# Shaping a nanobody against a BACON domain-containing protein

The starting design is a 119-residue nanobody that lies across several strands of its target, a BACON domain-containing protein from Parabacteroides. All structures and outcomes here come from computer prediction, and none has been measured.

Target sequence: MPTVYIGKSQEDYSSGSSSINAPGGNATTTLYAYTKTGTPTSYSWNAEFYGECDRWYTYPSGNRLDVSVYLNSQHYGGYLRITCAMYNGSSLIGTATYYLNVNP

Starting nanobody: QVQLVESGGGLVQAGGSLRLSCAASGSISSINGMGWYRQAPGKQRELVAAITDEGIIHYADSVKGRFTISRDNAKNTVYLQMNSLKPGDTAVYYCNLVLWRGGRRYEYWGQGTQVTVSS

Predicted complex (target, then binder):
Amino acid sequence: MPTVYIGKSQEDYSSGSSSINAPGGNATTTLYAYTKTGTPTSYSWNAEFYGECDRWYTYPSGNRLDVSVYLNSQHYGGYLRITCAMYNGSSLIGTATYYLNVNP
Amino acid sequence: QVQLVESGGGLVQAGGSLRLSCAASGSISSINGMGWYRQAPGKQRELVAAITDEGIIHYADSVKGRFTISRDNAKNTVYLQMNSLKPGDTAVYYCNLVLWRGGRRYEYWGQGTQVTVSS
């Protein structure tokens, strides 16, 4: 189990990626940031889309990130590279990276 | 330029209700995403609720069932109805807008409105 990770659940510590399908519109998913031990005092989420997408949104709340994606019929999708830096006070515990593939 | 004006904050006793409003004005054509975030002293800014132009709604777990987000697209306004307020809801609440223009994502923030819930 890595020191820090992002997954769909606490047990999802080794995937590092997943896919969502947005055929004809909207798709949503929820991701969580975890540490191996303890509970971070803060989380710094970031996301960047690579490829073709109409719109995307991220909504951070502590260790949780809600993601919403919209693909119109002319976009082939791509992926979101999602990171979360996790802190104990001012001390960085680590930064996890996760890839969300977005399929038409 | 886009300007956001929050209103509706204040002091309320636990169990009470408040309704926040955020009106957007300026050089905007249409708004894709609208939402509310909050930041309590010593804590990180976090999502409270968000609503997209496609009608997709997101809530933080801590407010689900108590808070309701809505939007009036004709007025470029987002609302947050906050019921059954708890002392833990005390924070500065910020309005947030997201729009895409020419394939680029733009994000705007209000200056915040204080909500204080006394026990």

Numbering runs sequentially along each chain, without an antibody scheme. The binder's three loops, CDR1, CDR2 and CDR3, gather around target Arg55, Trp56, Tyr57 and Tyr59, with Asp53 and Glu54 of CDR2 forming salt bridges to Arg55. The binder's framework joins in: Tyr37 rests on target Pro60, Gln44 hydrogen-bonds to the backbone of target Tyr43, and Asp61 pairs with target Arg64.

Each candidate makes one swap in the reference, the best design so far, and is compared with it.

## Around the three loops

If Gly33→Asp in CDR1 were the only difference from the reference, would predicted binding stay the same?

Result: No, it would decrease. Gly33 only grazes target Tyr57, and with aspartate the binder has no reliable pose. A charged side chain may be hard to accommodate so near that ring.

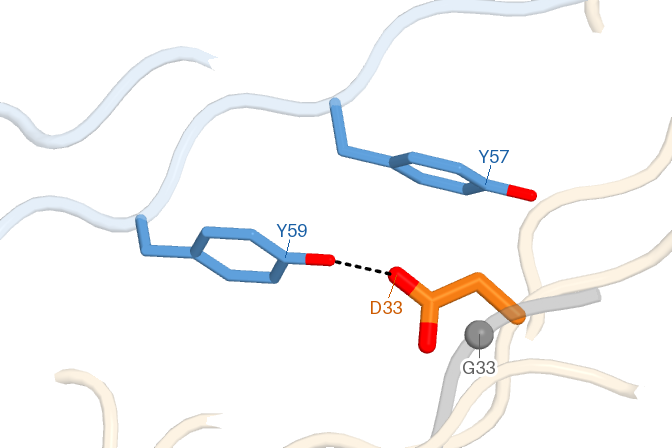
Gly33→Asp near target Tyr57 and Tyr59, with the old side chain gray, the new one orange and target residues blue. Dashes in these pictures mark polar contacts in a single prediction; only those that persist from model to model count as bonds in the text.

A quick check on Arg104→Ser in CDR3: gain, loss or wash?

Result: A predicted gain, making this the new reference. Neither residue touches the target consistently, and binder Glu54 even loses its packing against target Asn26 and Tyr70. The contacts do not explain the improvement.

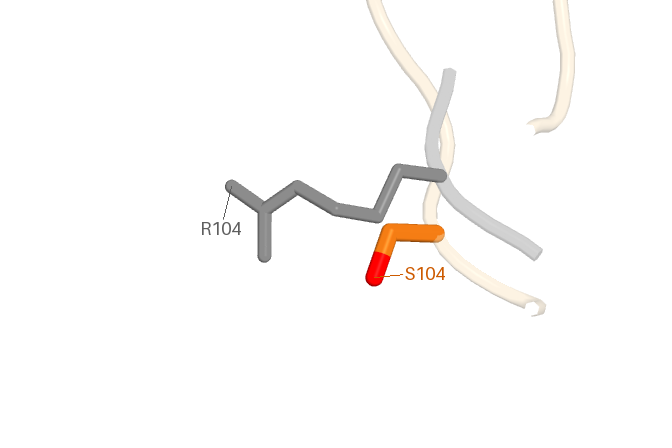
Arg104→Ser, with no target residue close enough to draw.

Does Glu54→Asp in CDR2 improve, impair or maintain binding?

Result: It is predicted to impair it severely. Glu54 forms a salt bridge with target Arg55, whereas the aspartate version finds no convincing placement. The charge is unchanged but the side chain is one carbon shorter, which suggests that reach matters.

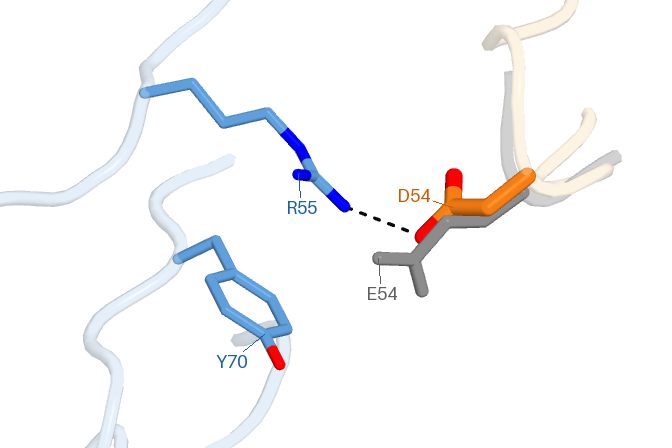
Glu54→Asp beside target Arg55 and Tyr70.

## CDR3 and target Trp56

Up, down or flat: where does binding go after Arg105→Tyr?

Result: Far down, in the prediction. Binder Arg105 lies against target Trp56, and tyrosine leaves the pose uncertain. Arginine may suit the spot because its flat, positive tip can interact with an aromatic face.

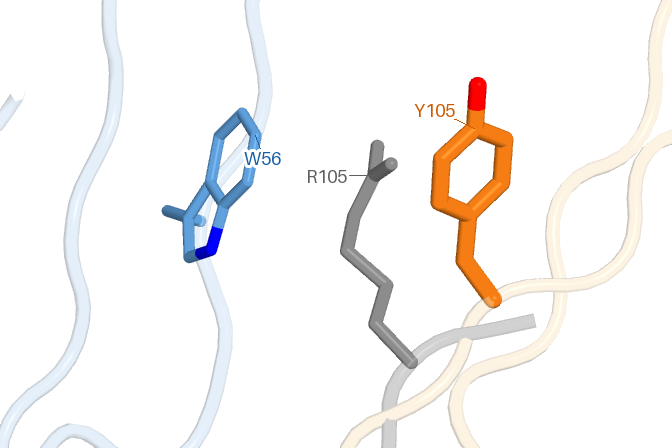
Arg105→Tyr beside target Trp56.

With Arg105→Gly as the only change, would binding hold steady?

Result: No, it is expected to fall sharply, and no dependable pose emerges. Glycine removes the side chain that meets target Trp56 and may also loosen the loop.

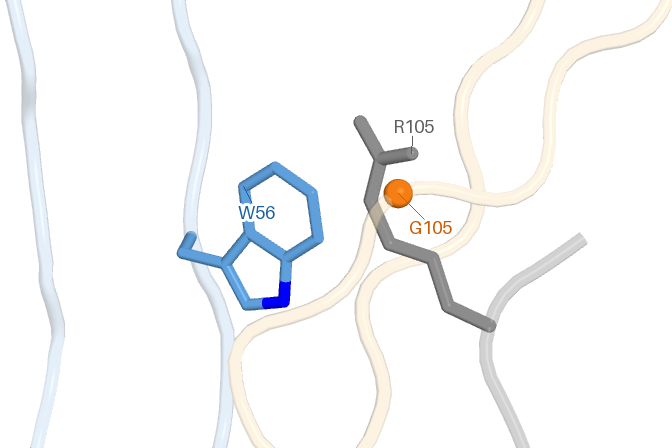
Arg105→Gly near target Trp56, with the variant laid onto the earlier design's pose.

Is Trp100→Leu a gain, a loss or a wash?

Result: A large predicted loss. Binder Trp100 spans target Arg55, Trp56 and Tyr57, while the leucine version cannot be placed with confidence. Leucine is hydrophobic too, but probably lacks the broad, flat surface to cover all three.

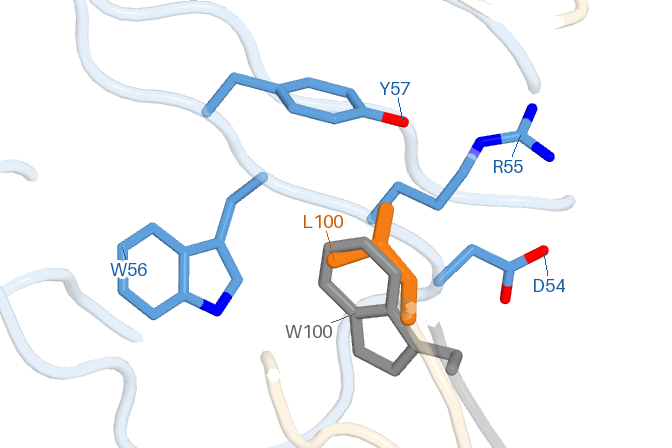
Trp100→Leu near target Arg55, Trp56 and Tyr57, with the variant laid onto the earlier design's pose.

## The face around target Arg55, Tyr57 and Tyr59

Would you expect Glu54→Ile to improve, impair or maintain binding?

Result: It likely impairs it, by the prediction. Isoleucine gives up the salt bridge to target Arg55 and leans on target Asn26 and Tyr70 instead. Binder Asp53 and the backbone of Asn32 gain hydrogen bonds to target Tyr57, while Asn32 leaves Arg55. The new contacts apparently cannot make up for the lost charge pair.

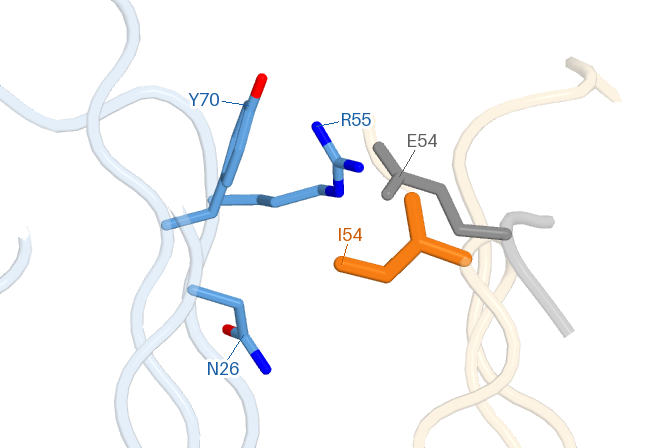
Glu54→Ile among target Asn26, Arg55 and Tyr70.

After Gly33→Tyr, is binding up, down or flat?

Result: Predicted binding is sharply down. Glycine's light touch on target Tyr57 gives way to an unresolved pose. With both aspartate and tyrosine faring poorly, the simplest inference is that there is little room here.

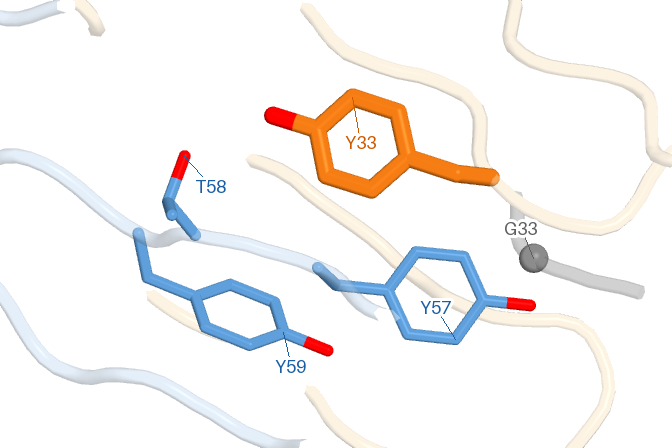
Gly33→Tyr beside target Tyr57, Thr58 and Tyr59.

If His58→Arg in CDR2 were the sole difference, would binding be unchanged?

Result: No, it is predicted to weaken. Both residues contact target Tyr59 and Asp66, and arginine turns histidine's hydrogen bond with Asp66 into a salt bridge. Binder Ile31 replaces Asn32 against target Arg55, and the Asn32 backbone bonds to target Tyr57. These contacts give no clear reason for the decline, so an added salt bridge is no guarantee of a gain.

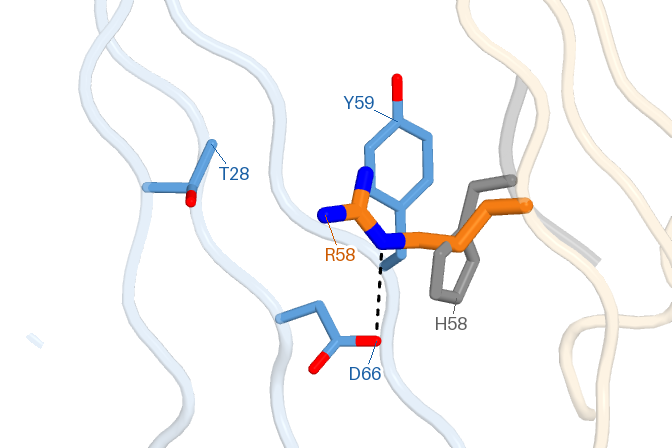
His58→Arg near target Thr28, Tyr59 and Asp66.

Gain, loss or wash for Val98→Pro, at the base of CDR3?

Result: A heavy computed loss. Valine sits against target Tyr57, and proline yields no trustworthy pose. Proline restricts the backbone and lacks an amide hydrogen, so it may distort the start of the loop.

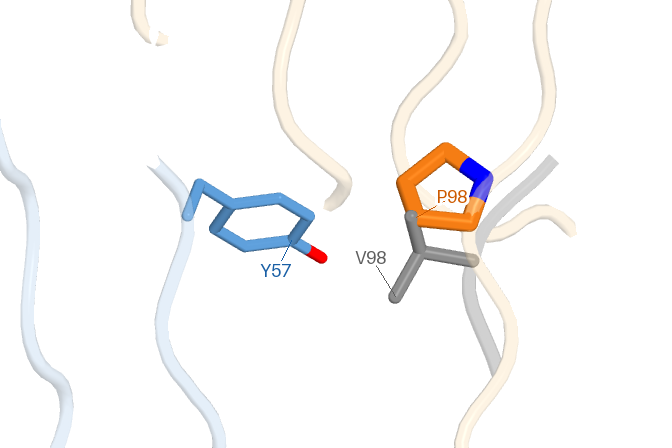
Val98→Pro beside target Tyr57.

Does Asn32→Arg in CDR1 help, harm or preserve binding?

Result: It is expected to harm it greatly. Asn32 touches target Arg55, and with arginine the binder no longer settles convincingly. A long, positive side chain could both crowd and repel that target residue.

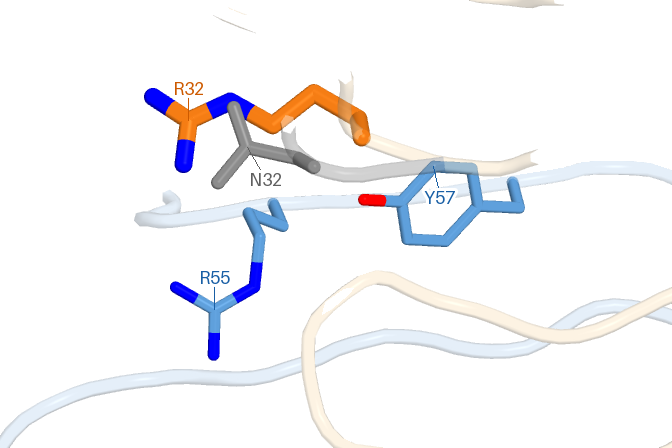
Asn32→Arg near target Arg55 and Tyr57.

Up, down or flat with Glu54→Val?

Result: Modelled binding is far down, with no secure pose. Valine cannot keep the salt bridge to target Arg55. Being shorter than isoleucine, it may also offer less packing in return.

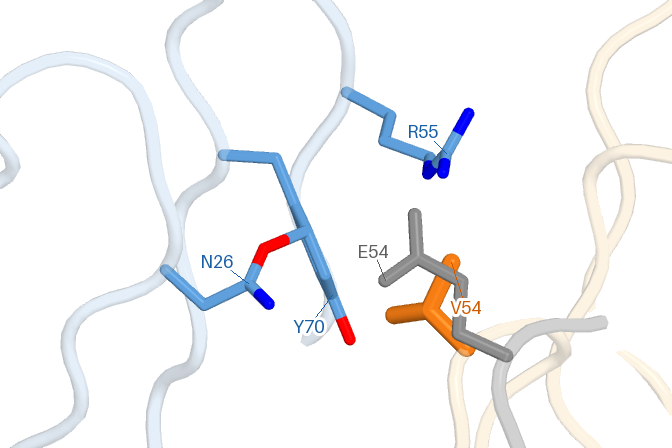
Glu54→Val among target Asn26, Arg55 and Tyr70.

## Side chains of CDR3 and CDR1

Would Arg105→Trp alone leave binding as it is?

Result: No, the prediction drops steeply. Arginine's contact with target Trp56 gives way to an uncertain arrangement of the two proteins. Even a large, flat ring seems no substitute for the flexible, positive side chain.

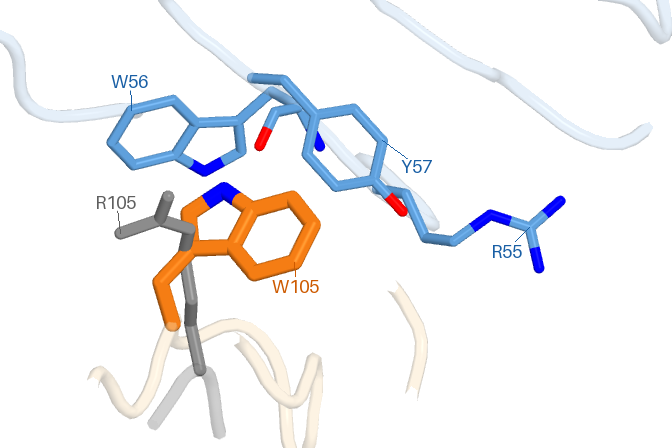
Arg105→Trp near target Arg55, Trp56 and Tyr57, with the variant laid onto the earlier design's pose.

A quick check on Gly103→Arg in CDR3: gain, loss or wash?

Result: A computed gain, and the swap joins Arg104→Ser in the reference. Neither glycine nor arginine holds a consistent target contact in this comparison, though binder Glu54 regains its packing on target Tyr70. The benefit may be indirect, but its cause is unclear.

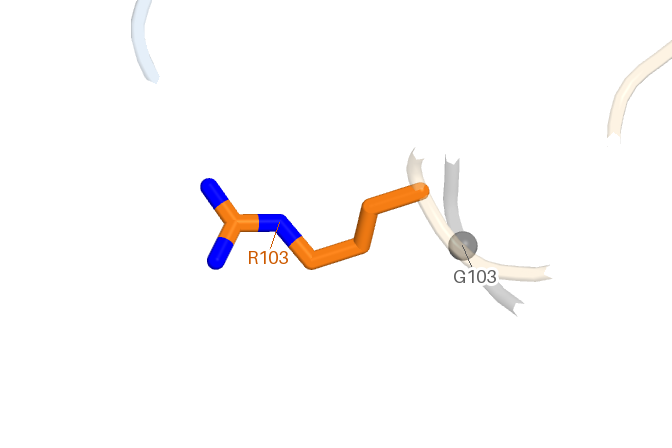
Gly103→Arg, with no target residue near enough to show.

Is Asn32→Ser likely to improve, impair or maintain binding?

Result: It is predicted to improve it, and the reference now carries this swap too. Asparagine rests on target Arg55, whereas serine merely brushes target Tyr57. Binder Ile31 and Asp53 now pack against Arg55, and Asp53 hydrogen-bonds to Tyr57, although binder Arg105 loses a hydrogen bond to the backbone of target Trp56. A small residue may let its neighbours close in, which also fits arginine's poor showing here.

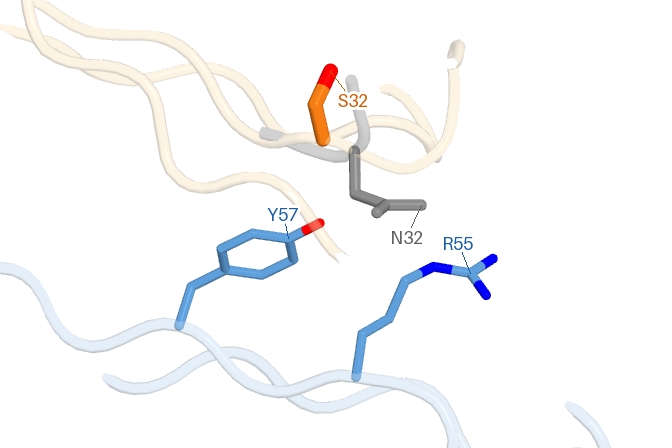
Asn32→Ser near target Arg55 and Tyr57.

Does Arg105→Ser send binding up, down or nowhere?

Result: A long way down, as modelled, and the pose becomes unreliable. Serine is polar but uncharged, and probably too short to replace arginine against target Trp56.

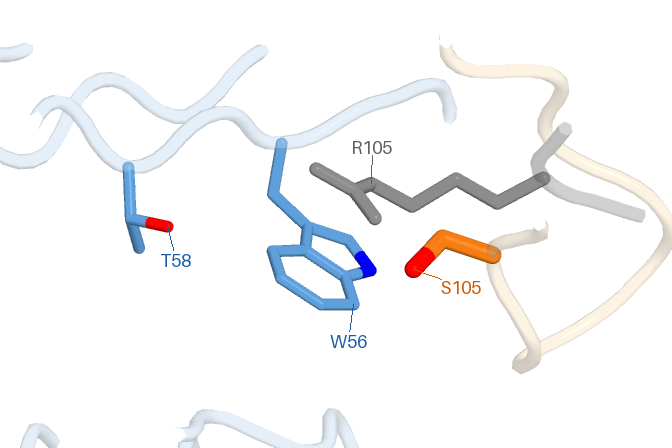
Arg105→Ser near target Trp56 and Thr58.

If Arg105→Tyr is made in this updated reference, does binding stay the same?

Result: No, it is again predicted to fall steeply, with no credible pose. Arg105 still lies on target Trp56 in the reference, and the new arginine at binder position 103 apparently cannot cover for it.

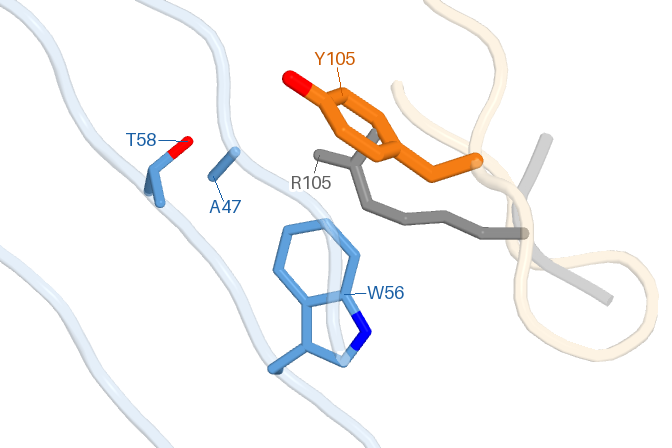
Arg105→Tyr near target Ala47, Trp56 and Thr58.

## CDR2 against the strands

Gain, loss or wash for Glu54→Asp in the current reference?

Result: A large predicted loss. This time a pose forms, with aspartate keeping the salt bridge to target Arg55 and hydrogen-bonding to target Asn26. Glutamate's packing against Asn26 and target Tyr70 is gone, however. Taken with isoleucine and valine, this suggests that the position needs both length and negative charge.

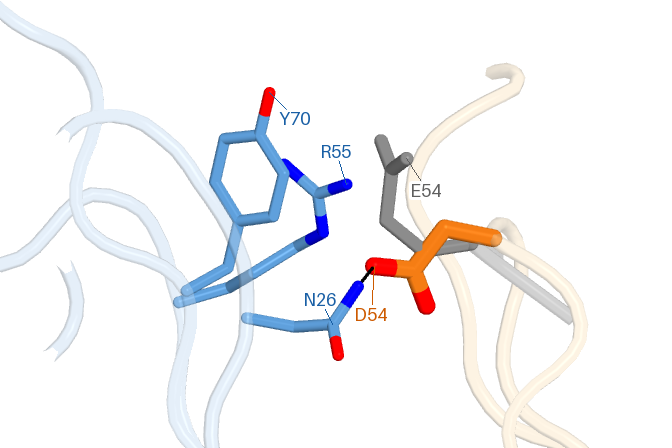
Glu54→Asp among target Asn26, Arg55 and Tyr70.

Does Thr52→Ser improve, impair or maintain binding?

Result: It is expected to impair it badly. Threonine presses on target Tyr57, while serine only skims Tyr57 and Tyr59. Binder Glu54 leaves target Asn26, and framework residues Gln44 and Leu47 lose hydrogen bonds to the backbone of target Tyr43 and Pro60, respectively. One methyl group may therefore help seat the whole binder.

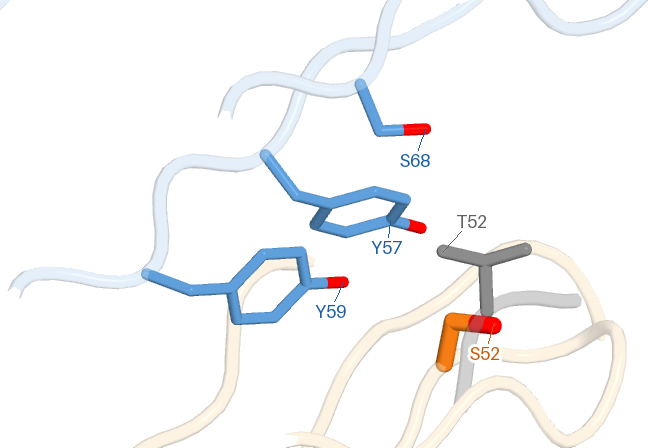
Thr52→Ser near target Tyr57, Tyr59 and Ser68.

## The interface as a whole

The best design carries Asn32→Ser + Gly103→Arg + Arg104→Ser. Its predicted binding is far better than the starting design's, though confidence in the interface is only moderate. In this complex, binder Arg103 forms a salt bridge with target Glu52, a contact that was not steady when the swap first appeared.

Final nanobody: QVQLVESGGGLVQAGGSLRLSCAASGSISSISGMGWYRQAPGKQRELVAAITDEGIIHYADSVKGRFTISRDNAKNTVYLQMNSLKPGDTAVYYCNLVLWRGRSRYEYWGQGTQVTVSS

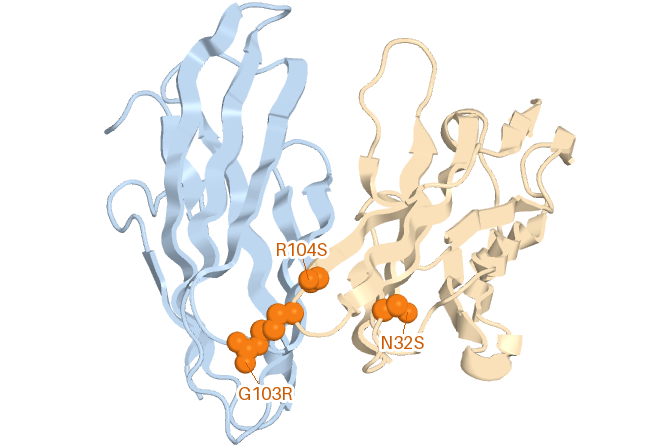
The whole final complex, with the target pale blue, the binder pale orange and the side chains that differ from the start as orange spheres.

The predictions favor a binder built around target Arg55, Trp56 and Tyr57. In CDR3, that means a broad tryptophan at 100 across all three, arginine at 105 against Trp56, and valine at 98 against Tyr57. In CDR2, they favor glutamate at 54, long enough to pair with Arg55 while reaching target Asn26 and Tyr70, threonine at 52 on Tyr57, and histidine at 58 by target Tyr59 and Asp66. CDR1 does best with small residues, serine at 32 and glycine at 33, while arginine at 103 and serine at 104 help for less certain reasons. Binder Asp53 and the framework contacts are present in the best design but are never varied.

The predictions argue against bulk or charge at binder positions 32 and 33, proline at 98, and aromatic or small replacements at 105. Even mild-looking trims at 52 and 54 are expected to be costly, so matching a side chain's polarity or charge without its shape appears insufficient on this surface.